# Tuning a minibinder against a LysR family regulator

The target is a LysR family transcriptional regulator from Enterobacteriaceae, possibly just one domain of it. Its site combines an exposed strand edge with a largely hydrophobic surface formed by strands and helices.

Target sequence: MNFQQLKIIREAARQDYNLTEVANMLFTSQSGVSRHIRELEDELGIEIFVRRGKRLLGMTEPGKALLVIAERILNEASNVRRLADLFTNDTSGVLTIATTHTQARYSLPEVIKAFRELFPEVRLELIQGTPQEIATLLQMAKLILVSPASV

Starting 71-residue minibinder: LTYIVRYRPGPGRTALAVITFRPDDDPDNPLIPGIRYRSDNEDRSGRQALRSPPFEAMIRLLIDAELRAAQ

Structure prediction before any mutation:
Amino acid sequence: MNFQQLKIIREAARQDYNLTEVANMLFTSQSGVSRHIRELEDELGIEIFVRRGKRLLGMTEPGKALLVIAERILNEASNVRRLADLFTNDTSGVLTIATTHTQARYSLPEVIKAFRELFPEVRLELIQGTPQEIATLLQMAKLILVSPASV
Amino acid sequence: LTYIVRYRPGPGRTALAVITFRPDDDPDNPLIPGIRYRSDNEDRSGRQALRSPPFEAMIRLLIDAELRAAQ
């Protein structure tokens, strides 16, 4: 049993048992999704899904019970990531927004307020400029992305 | 209409997004957002910087604000 198998079970319930959509959402193949489901059913000795041929139609009663448990496991796994974030800069660091004076005046104040409520530890920097100054920053940004960058 | 968003979660990691909005003929949807992403690393660590929660949240907030203002 592994976390990918549990994510597949949860995503199948979210995607109305469309395994192609599950595979798309999880960045994998439909055949891989089907194999993970079969392996978990074989390991647990239960059928998780109701099938009609190769199509999944819904969940069995054991499958519904498993989904509740799987969601709790995946939630606790996300708590591990929150613990790791306390010891890294993934929720801290410096975020810079560059835009024109007009956009900074009318659109950014509510965006900045909402962002600071979500990520109070991130240092937020704002660069305002003329349309030409922003165009120059775009050219420099393209150069930075192509070559090794400091800063 | 352009936003440049840069996020540095720590030394040696940078995520960059350029958000552009172009006009559309549909009066109910007058702006179409476009996003281009880049990182300073082309490998898996660079891709992880692009998925940082502060970076994704800022991009979503900017797009939502501009689309709402255009209505």

Initially, the binder's first strand pairs with the backbone of target V94, T96 and A98, while its second helix rests on target V111, F115 and F119. Every structure and outcome here is a computational prediction, untested in the laboratory.

Each mutant is built from, and compared with, the best design so far: the incumbent. Residues belong to the binder unless labelled as the target's.

## 1. Positions 8 and 39

Q: What does R8->N/S39->D do?

A: It is predicted to be neutral, so the starting design stays. The pose shifts, but N8 keeps the first strand's hydrogen bond to target V94, a backbone interaction that needs no arginine. Position 39, in the third strand, makes no stable contact either way.

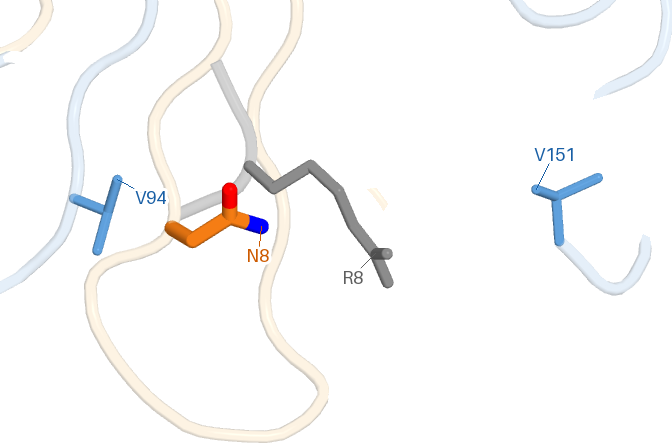
R8->N beside target V94 and V151, with the old side chain gray, the new one orange and target residues blue. Each close-up shows one of several predicted models, with close polar atoms joined by dashes; the discussion ignores those that don't recur across predictions.

## 2. Positions 11 and 16

Q: How does P11->L/L16->Y fare?

A: It is level by the score and is not kept. On the second strand, the larger Y16 reaches target M140 as well as A141, while loop residue L11 now grazes target T88 and D90. The binder shifts and picks up other contacts, without a net gain.

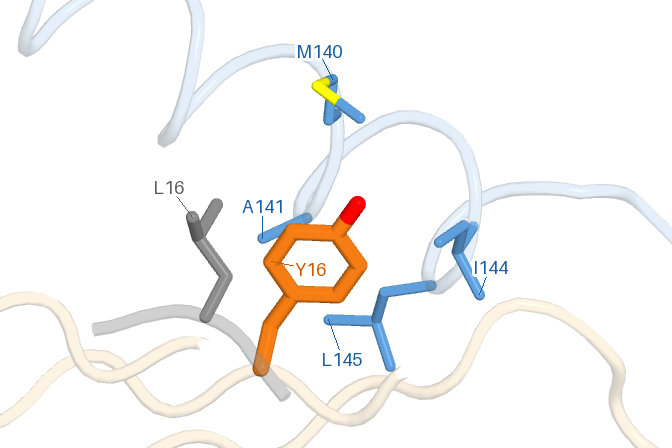
L16->Y with target M140, A141, I144 and L145.

## 3. Positions 6 and 66

Q: What follows from R6->Q/E66->R?

A: The pair is predicted to be harmless, and the incumbent stays. Q6 preserves the backbone pairing with target T96. In the second helix, R66 gives up glutamate's hydrogen bond to target S107, suggesting that this bond contributes little here.

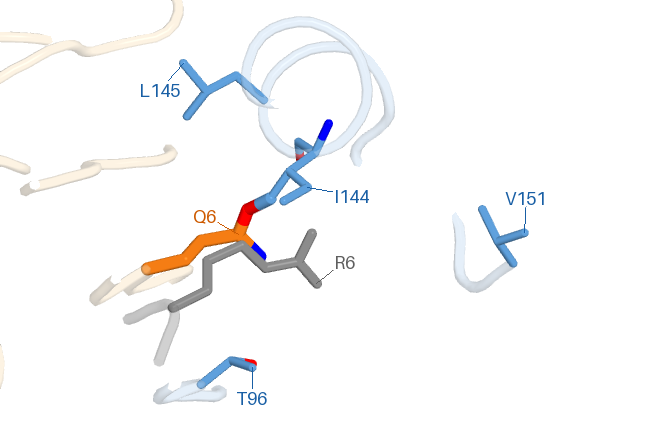
R6->Q with target T96, I144, L145 and V151.

## 4. Positions 7 and 56

Q: What is the effect of Y7->F/E56->R?

A: It is predicted to be beneficial and becomes the incumbent. Y7 hydrogen-bonds to the backbone of target D90 and S92. Without the hydroxyl, F7 loses those bonds but still lies against target S92, V94 and L95, and adds target G93 and V122. Nearby, P9 meets target D90.

A nonpolar ring may settle better among these valine and leucine side chains. Position 56 has no lasting contact before or after, though its contribution cannot be separated out.

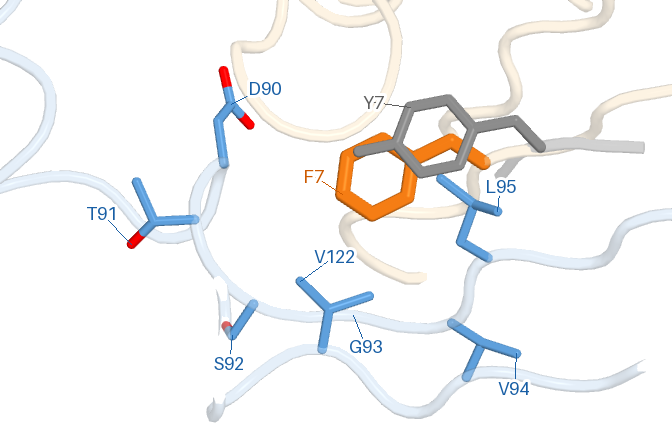
Y7->F among target D90, S92, G93, V94, L95 and V122.

## 5. Positions 7, 51 and 57

Q: How does F7->T/R51->K/A57->V compare?

A: It is predicted to weaken binding and is dropped. The small T7 only brushes target V94 and L95, making lost ring packing the likeliest cause. V57 meets target F119 as alanine does, and position 51 remains unengaged.

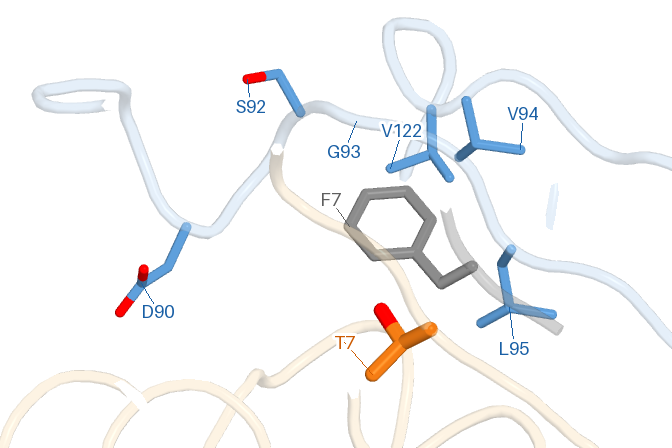
F7->T with target S92, G93, V94, L95 and V122.

## 6. Position 40

Q: What happens with D40->H?

A: This mutation is predicted to be helpful and is carried forward. Loop residue D40 has no persistent target contact, whereas H40 skims target L145. L16 also gains target L145, while R38 loses target I144. Removing a negative charge beside a hydrophobic patch may help, but such a light touch explains little.

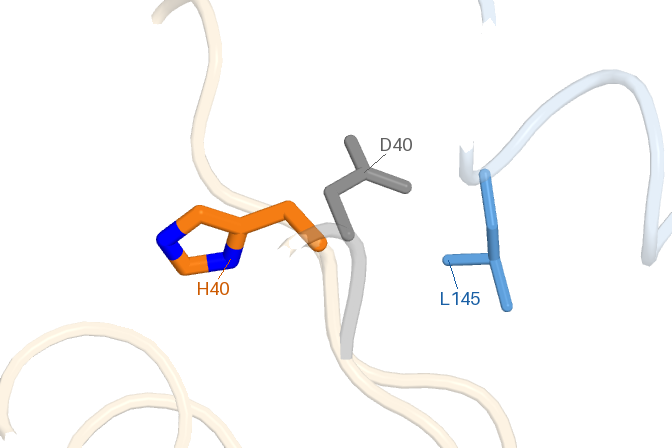
D40->H near target L145, with the old binder overlaid on the new pose.

## 7. Positions 6 and 39

Q: Where does R6->E/S39->V lead?

A: The mutant is inferior by the score and is discarded. E6 retains the backbone bond to target T96. Position 39 trades a glancing contact with target L145 for one with target F27, which N41 also reaches. R38 loses target L145 and F7 loses target S92, changes that may underlie the setback.

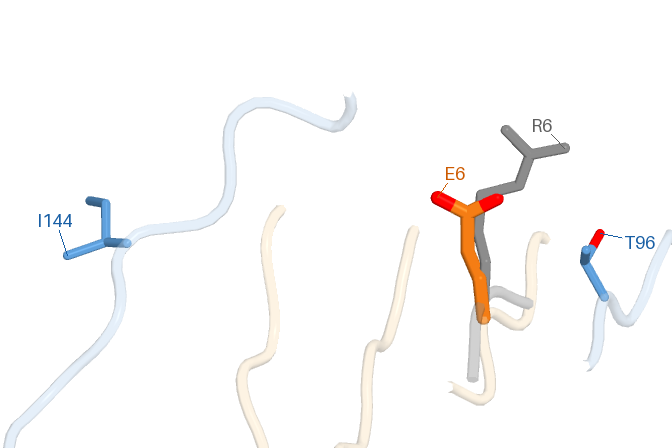
R6->E beside target T96 and I144.

## 8. Positions 6, 38 and 42

Q: What does R6->E/R38->L/E42->D do?

A: It is predicted to stabilize the complex, and all three mutations join the incumbent. Where R38 contacts target L145, L38 spans target L145, V146 and S147. In place of the unengaged E42, D42 rests on target P148 and hydrogen-bonds to the backbone of target A149. S39 now pairs with target V146, backbone to backbone, while I35 meets target F27 and N29 meets target E21.

Hydrophobic leucine and the shorter aspartate plausibly let this mostly nonpolar target loop lie closer. E6 simply keeps its backbone bond, as in mutant 7, so it seems a less likely driver.

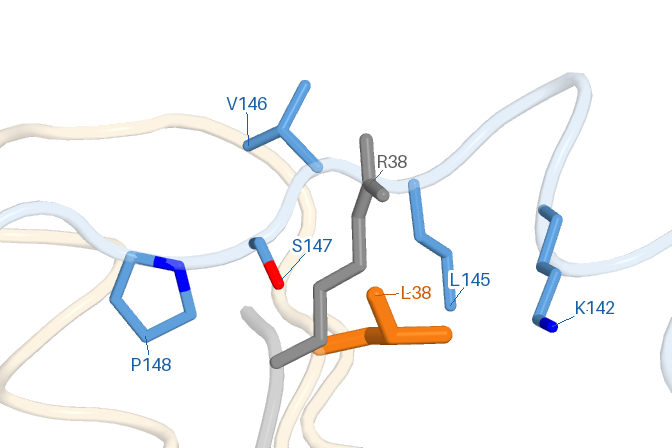
R38->L with target K142, L145, V146, S147 and P148.

## 9. Positions 59 and 62

Q: How does I59->M/L62->Q fare?

A: It is predicted to be strongly deleterious and is rejected. L62 sits against target V111, whereas Q62 only grazes target I97, L108 and V111. A polar amide probably suits this oily surface poorly. Position 59 makes no stable contact in either form, while L38 loses target V146 and S147.

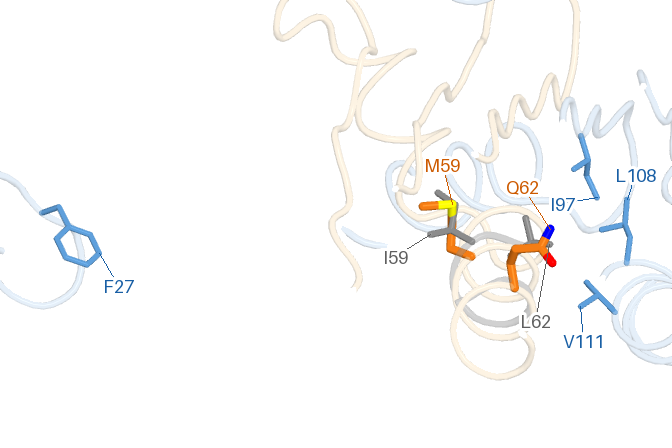
L62->Q/I59->M with target F27, I97, L108 and V111.

## 10. Positions 31, 58 and 64

Q: What comes of L31->F/M58->L/D64->N?

A: It is predicted to destabilize the complex greatly, so the incumbent stands. L58 keeps methionine's contacts with target L95, I97 and F115 but misses target V111. I4 and F7 also lose some packing. Since positions 31 and 64 stay off the target, branched leucine may be failing to match methionine's flexible reach, although no mutant isolates it.

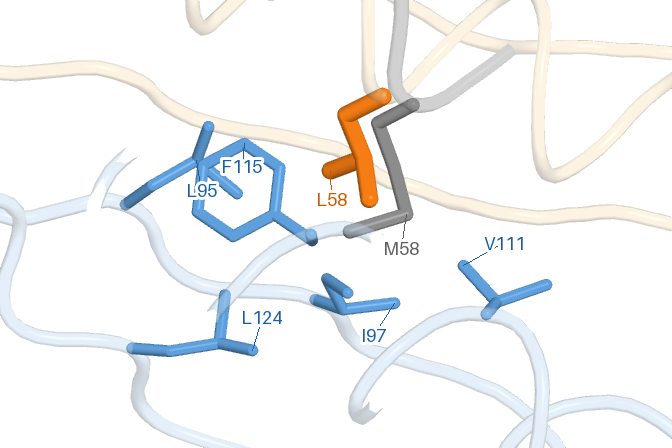
M58->L among target L95, I97, V111, F115 and L124.

## 11. Position 48

Q: What is the effect of Q48->A?

A: It is predicted to be neutral and is not adopted. Alanine removes this first-helix residue's hydrogen bond to target D90. R60's salt bridge to target E11 and N29's contact with target E21 also vanish, so these interactions appear dispensable.

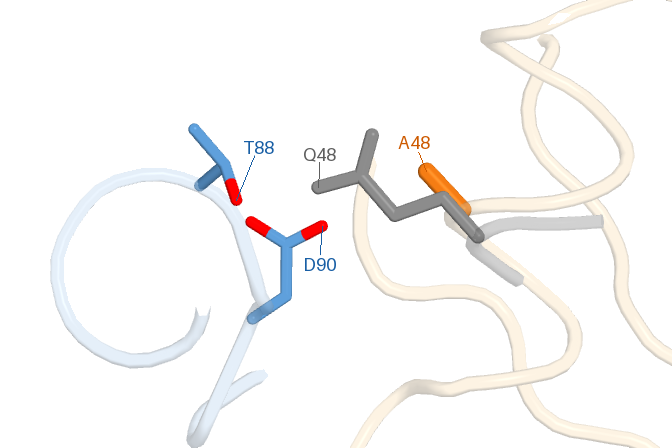
Q48->A beside target T88 and D90.

## 12. Position 68

Q: How does R68->K compare?

A: The swap is predicted to be harmless, leaving the incumbent in place. Lysine keeps the positive charge but loses the salt bridge to target E110. Near the end of the helix, water may compete well for these charges.

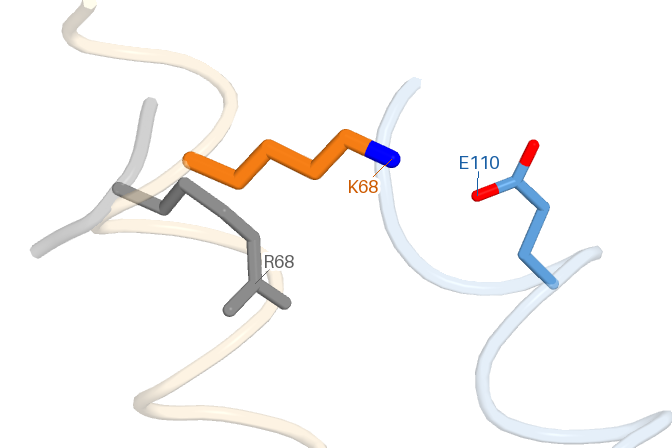
R68->K beside target E110.

## 13. Positions 35, 54 and 66

Q: What happens with I35->V/P54->W/E66->R?

A: It is predicted to be very harmful and is set aside. W54 retains most of proline's partners, except target T91, but the pose shifts and F7 loses target S92, V94 and V122. Tryptophan's bulk may be displacing that ring. V35 also loses target F27, and R66 loses the bond to target S107, though mutant 3 tolerates that mutation.

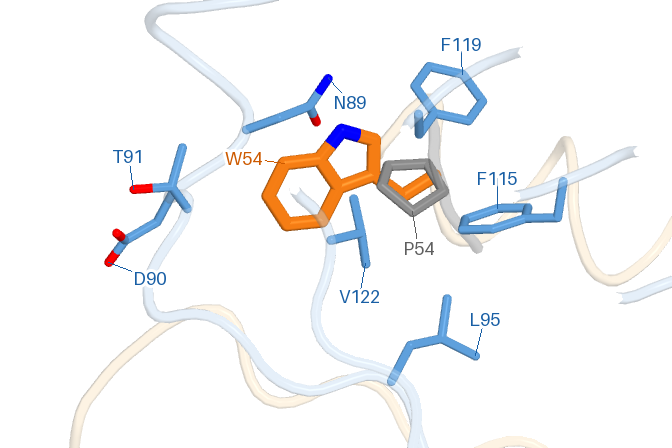
P54->W among target D90, T91, F115, F119 and V122.

## 14. Positions 1, 39 and 41

Q: What follows from L1->Y/S39->Q/N41->E?

A: The mutant is far inferior by the score and is dropped. Y1 gains a contact with target Q103, but Q39 loses the backbone pairing with target V146, and E41 loses asparagine's faint touch there. I35 also leaves target F27. Small serine may be what lets the third strand approach closely enough to pair.

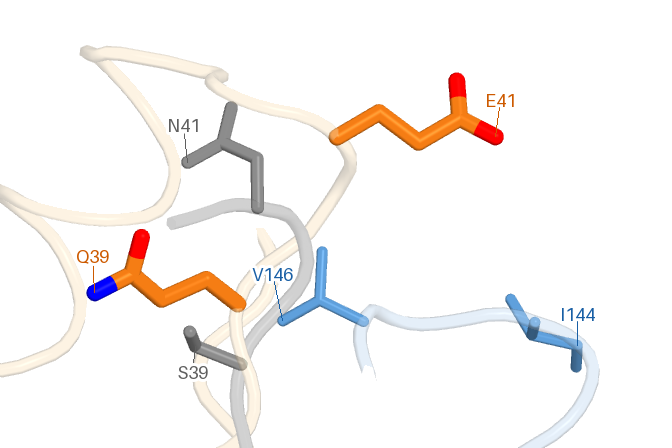
S39->Q/N41->E with target I144 and V146.

## 15. Positions 50, 56 and 64

Q: Where does L50->I/R56->V/D64->E lead?

A: It is predicted to weaken binding and is not kept. In the first helix, I50 loses leucine's contact with target P148, while L38 loses target S147. Isoleucine's different branching may loosen the hold on this loop. Positions 56 and 64 remain unengaged, although valine could also make the second helix less stable.

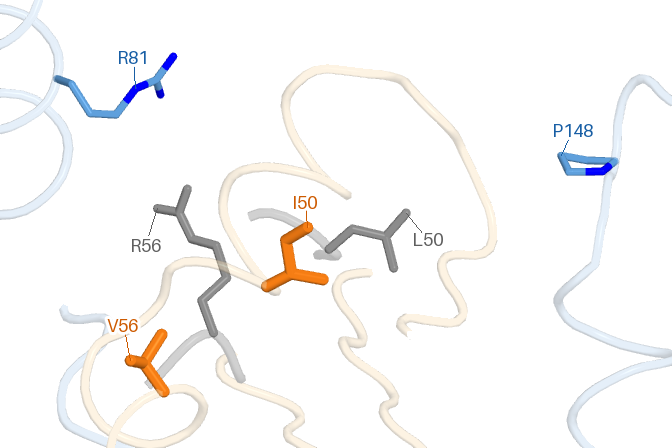
R56->V/L50->I with target R81 and P148.

## 16. Positions 16 and 66

Q: What does L16->F/E66->L do?

A: It is predicted to be strongly deleterious, and the incumbent stays. F16 keeps target L145 and adds target A141. L66 exchanges the hydrogen bond to target S107 for a brush with target Q103, and T14 loses target L145. The contacts do not explain so large a drop, given that earlier mutants tolerate Y16 and R66.

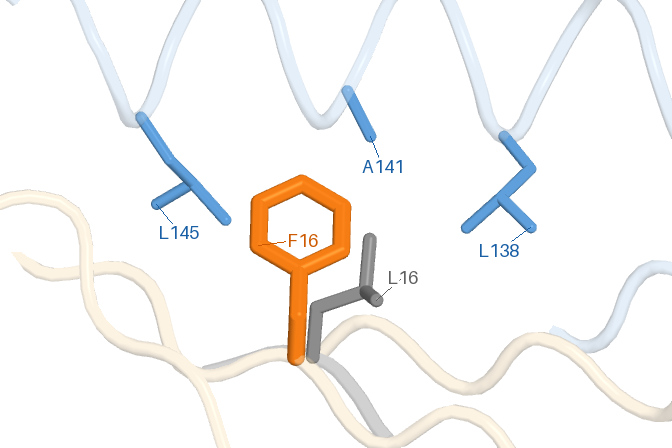
L16->F with target L138, A141 and L145.

## The resulting design

Mutant 8 is the overall best, far superior to the starting design by the score, with a confidently predicted interface. It carries R6->E/Y7->F/R38->L/D40->H/E42->D/E56->R.

Final sequence: LTYIVEFRPGPGRTALAVITFRPDDDPDNPLIPGIRYLSHNDDRSGRQALRSPPFRAMIRLLIDAELRAAQ

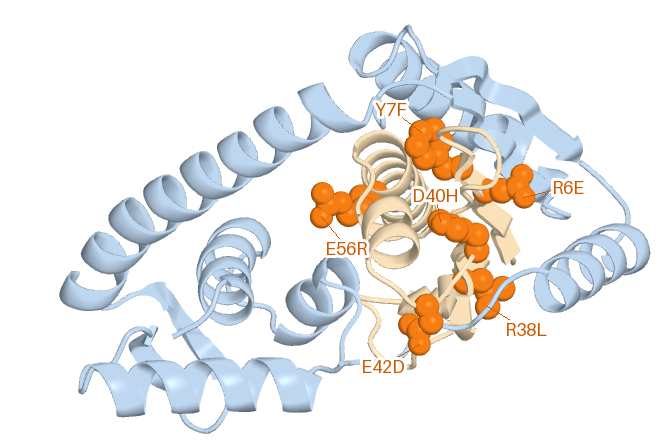
The final complex, with the target pale blue, the binder pale orange and side chains that differ from the start as orange spheres.

## What this target wants

The predictions favor a first strand paired with target V94, T96 and A98. Positions 6 and 8 keep their backbone bonds with each polar side chain tried, while position 7 appears to want a nonpolar aromatic ring against target L95 and V122.

In the second helix, they favor closely fitted nonpolar residues: compact P54 by target F115 and F119, flexible M58 reaching from target L95 to V111, and L62 on target V111. Along the target loop from L145 to A149, they favor hydrophobic L38 and L50, small S39, short D42 and histidine over aspartate at position 40.

Mutants with a small residue at 7, bulk at 54, leucine at 58, a polar residue at 62, or valine or glutamine at 39 all fare worse, as does L16->F/E66->L. These are worth avoiding, though each mutation comes with others, so individual blame is an inference. The polar contacts of Q48 and R68 seem optional: predicted binding depends more on backbone pairing and well-fitted hydrophobic side chains.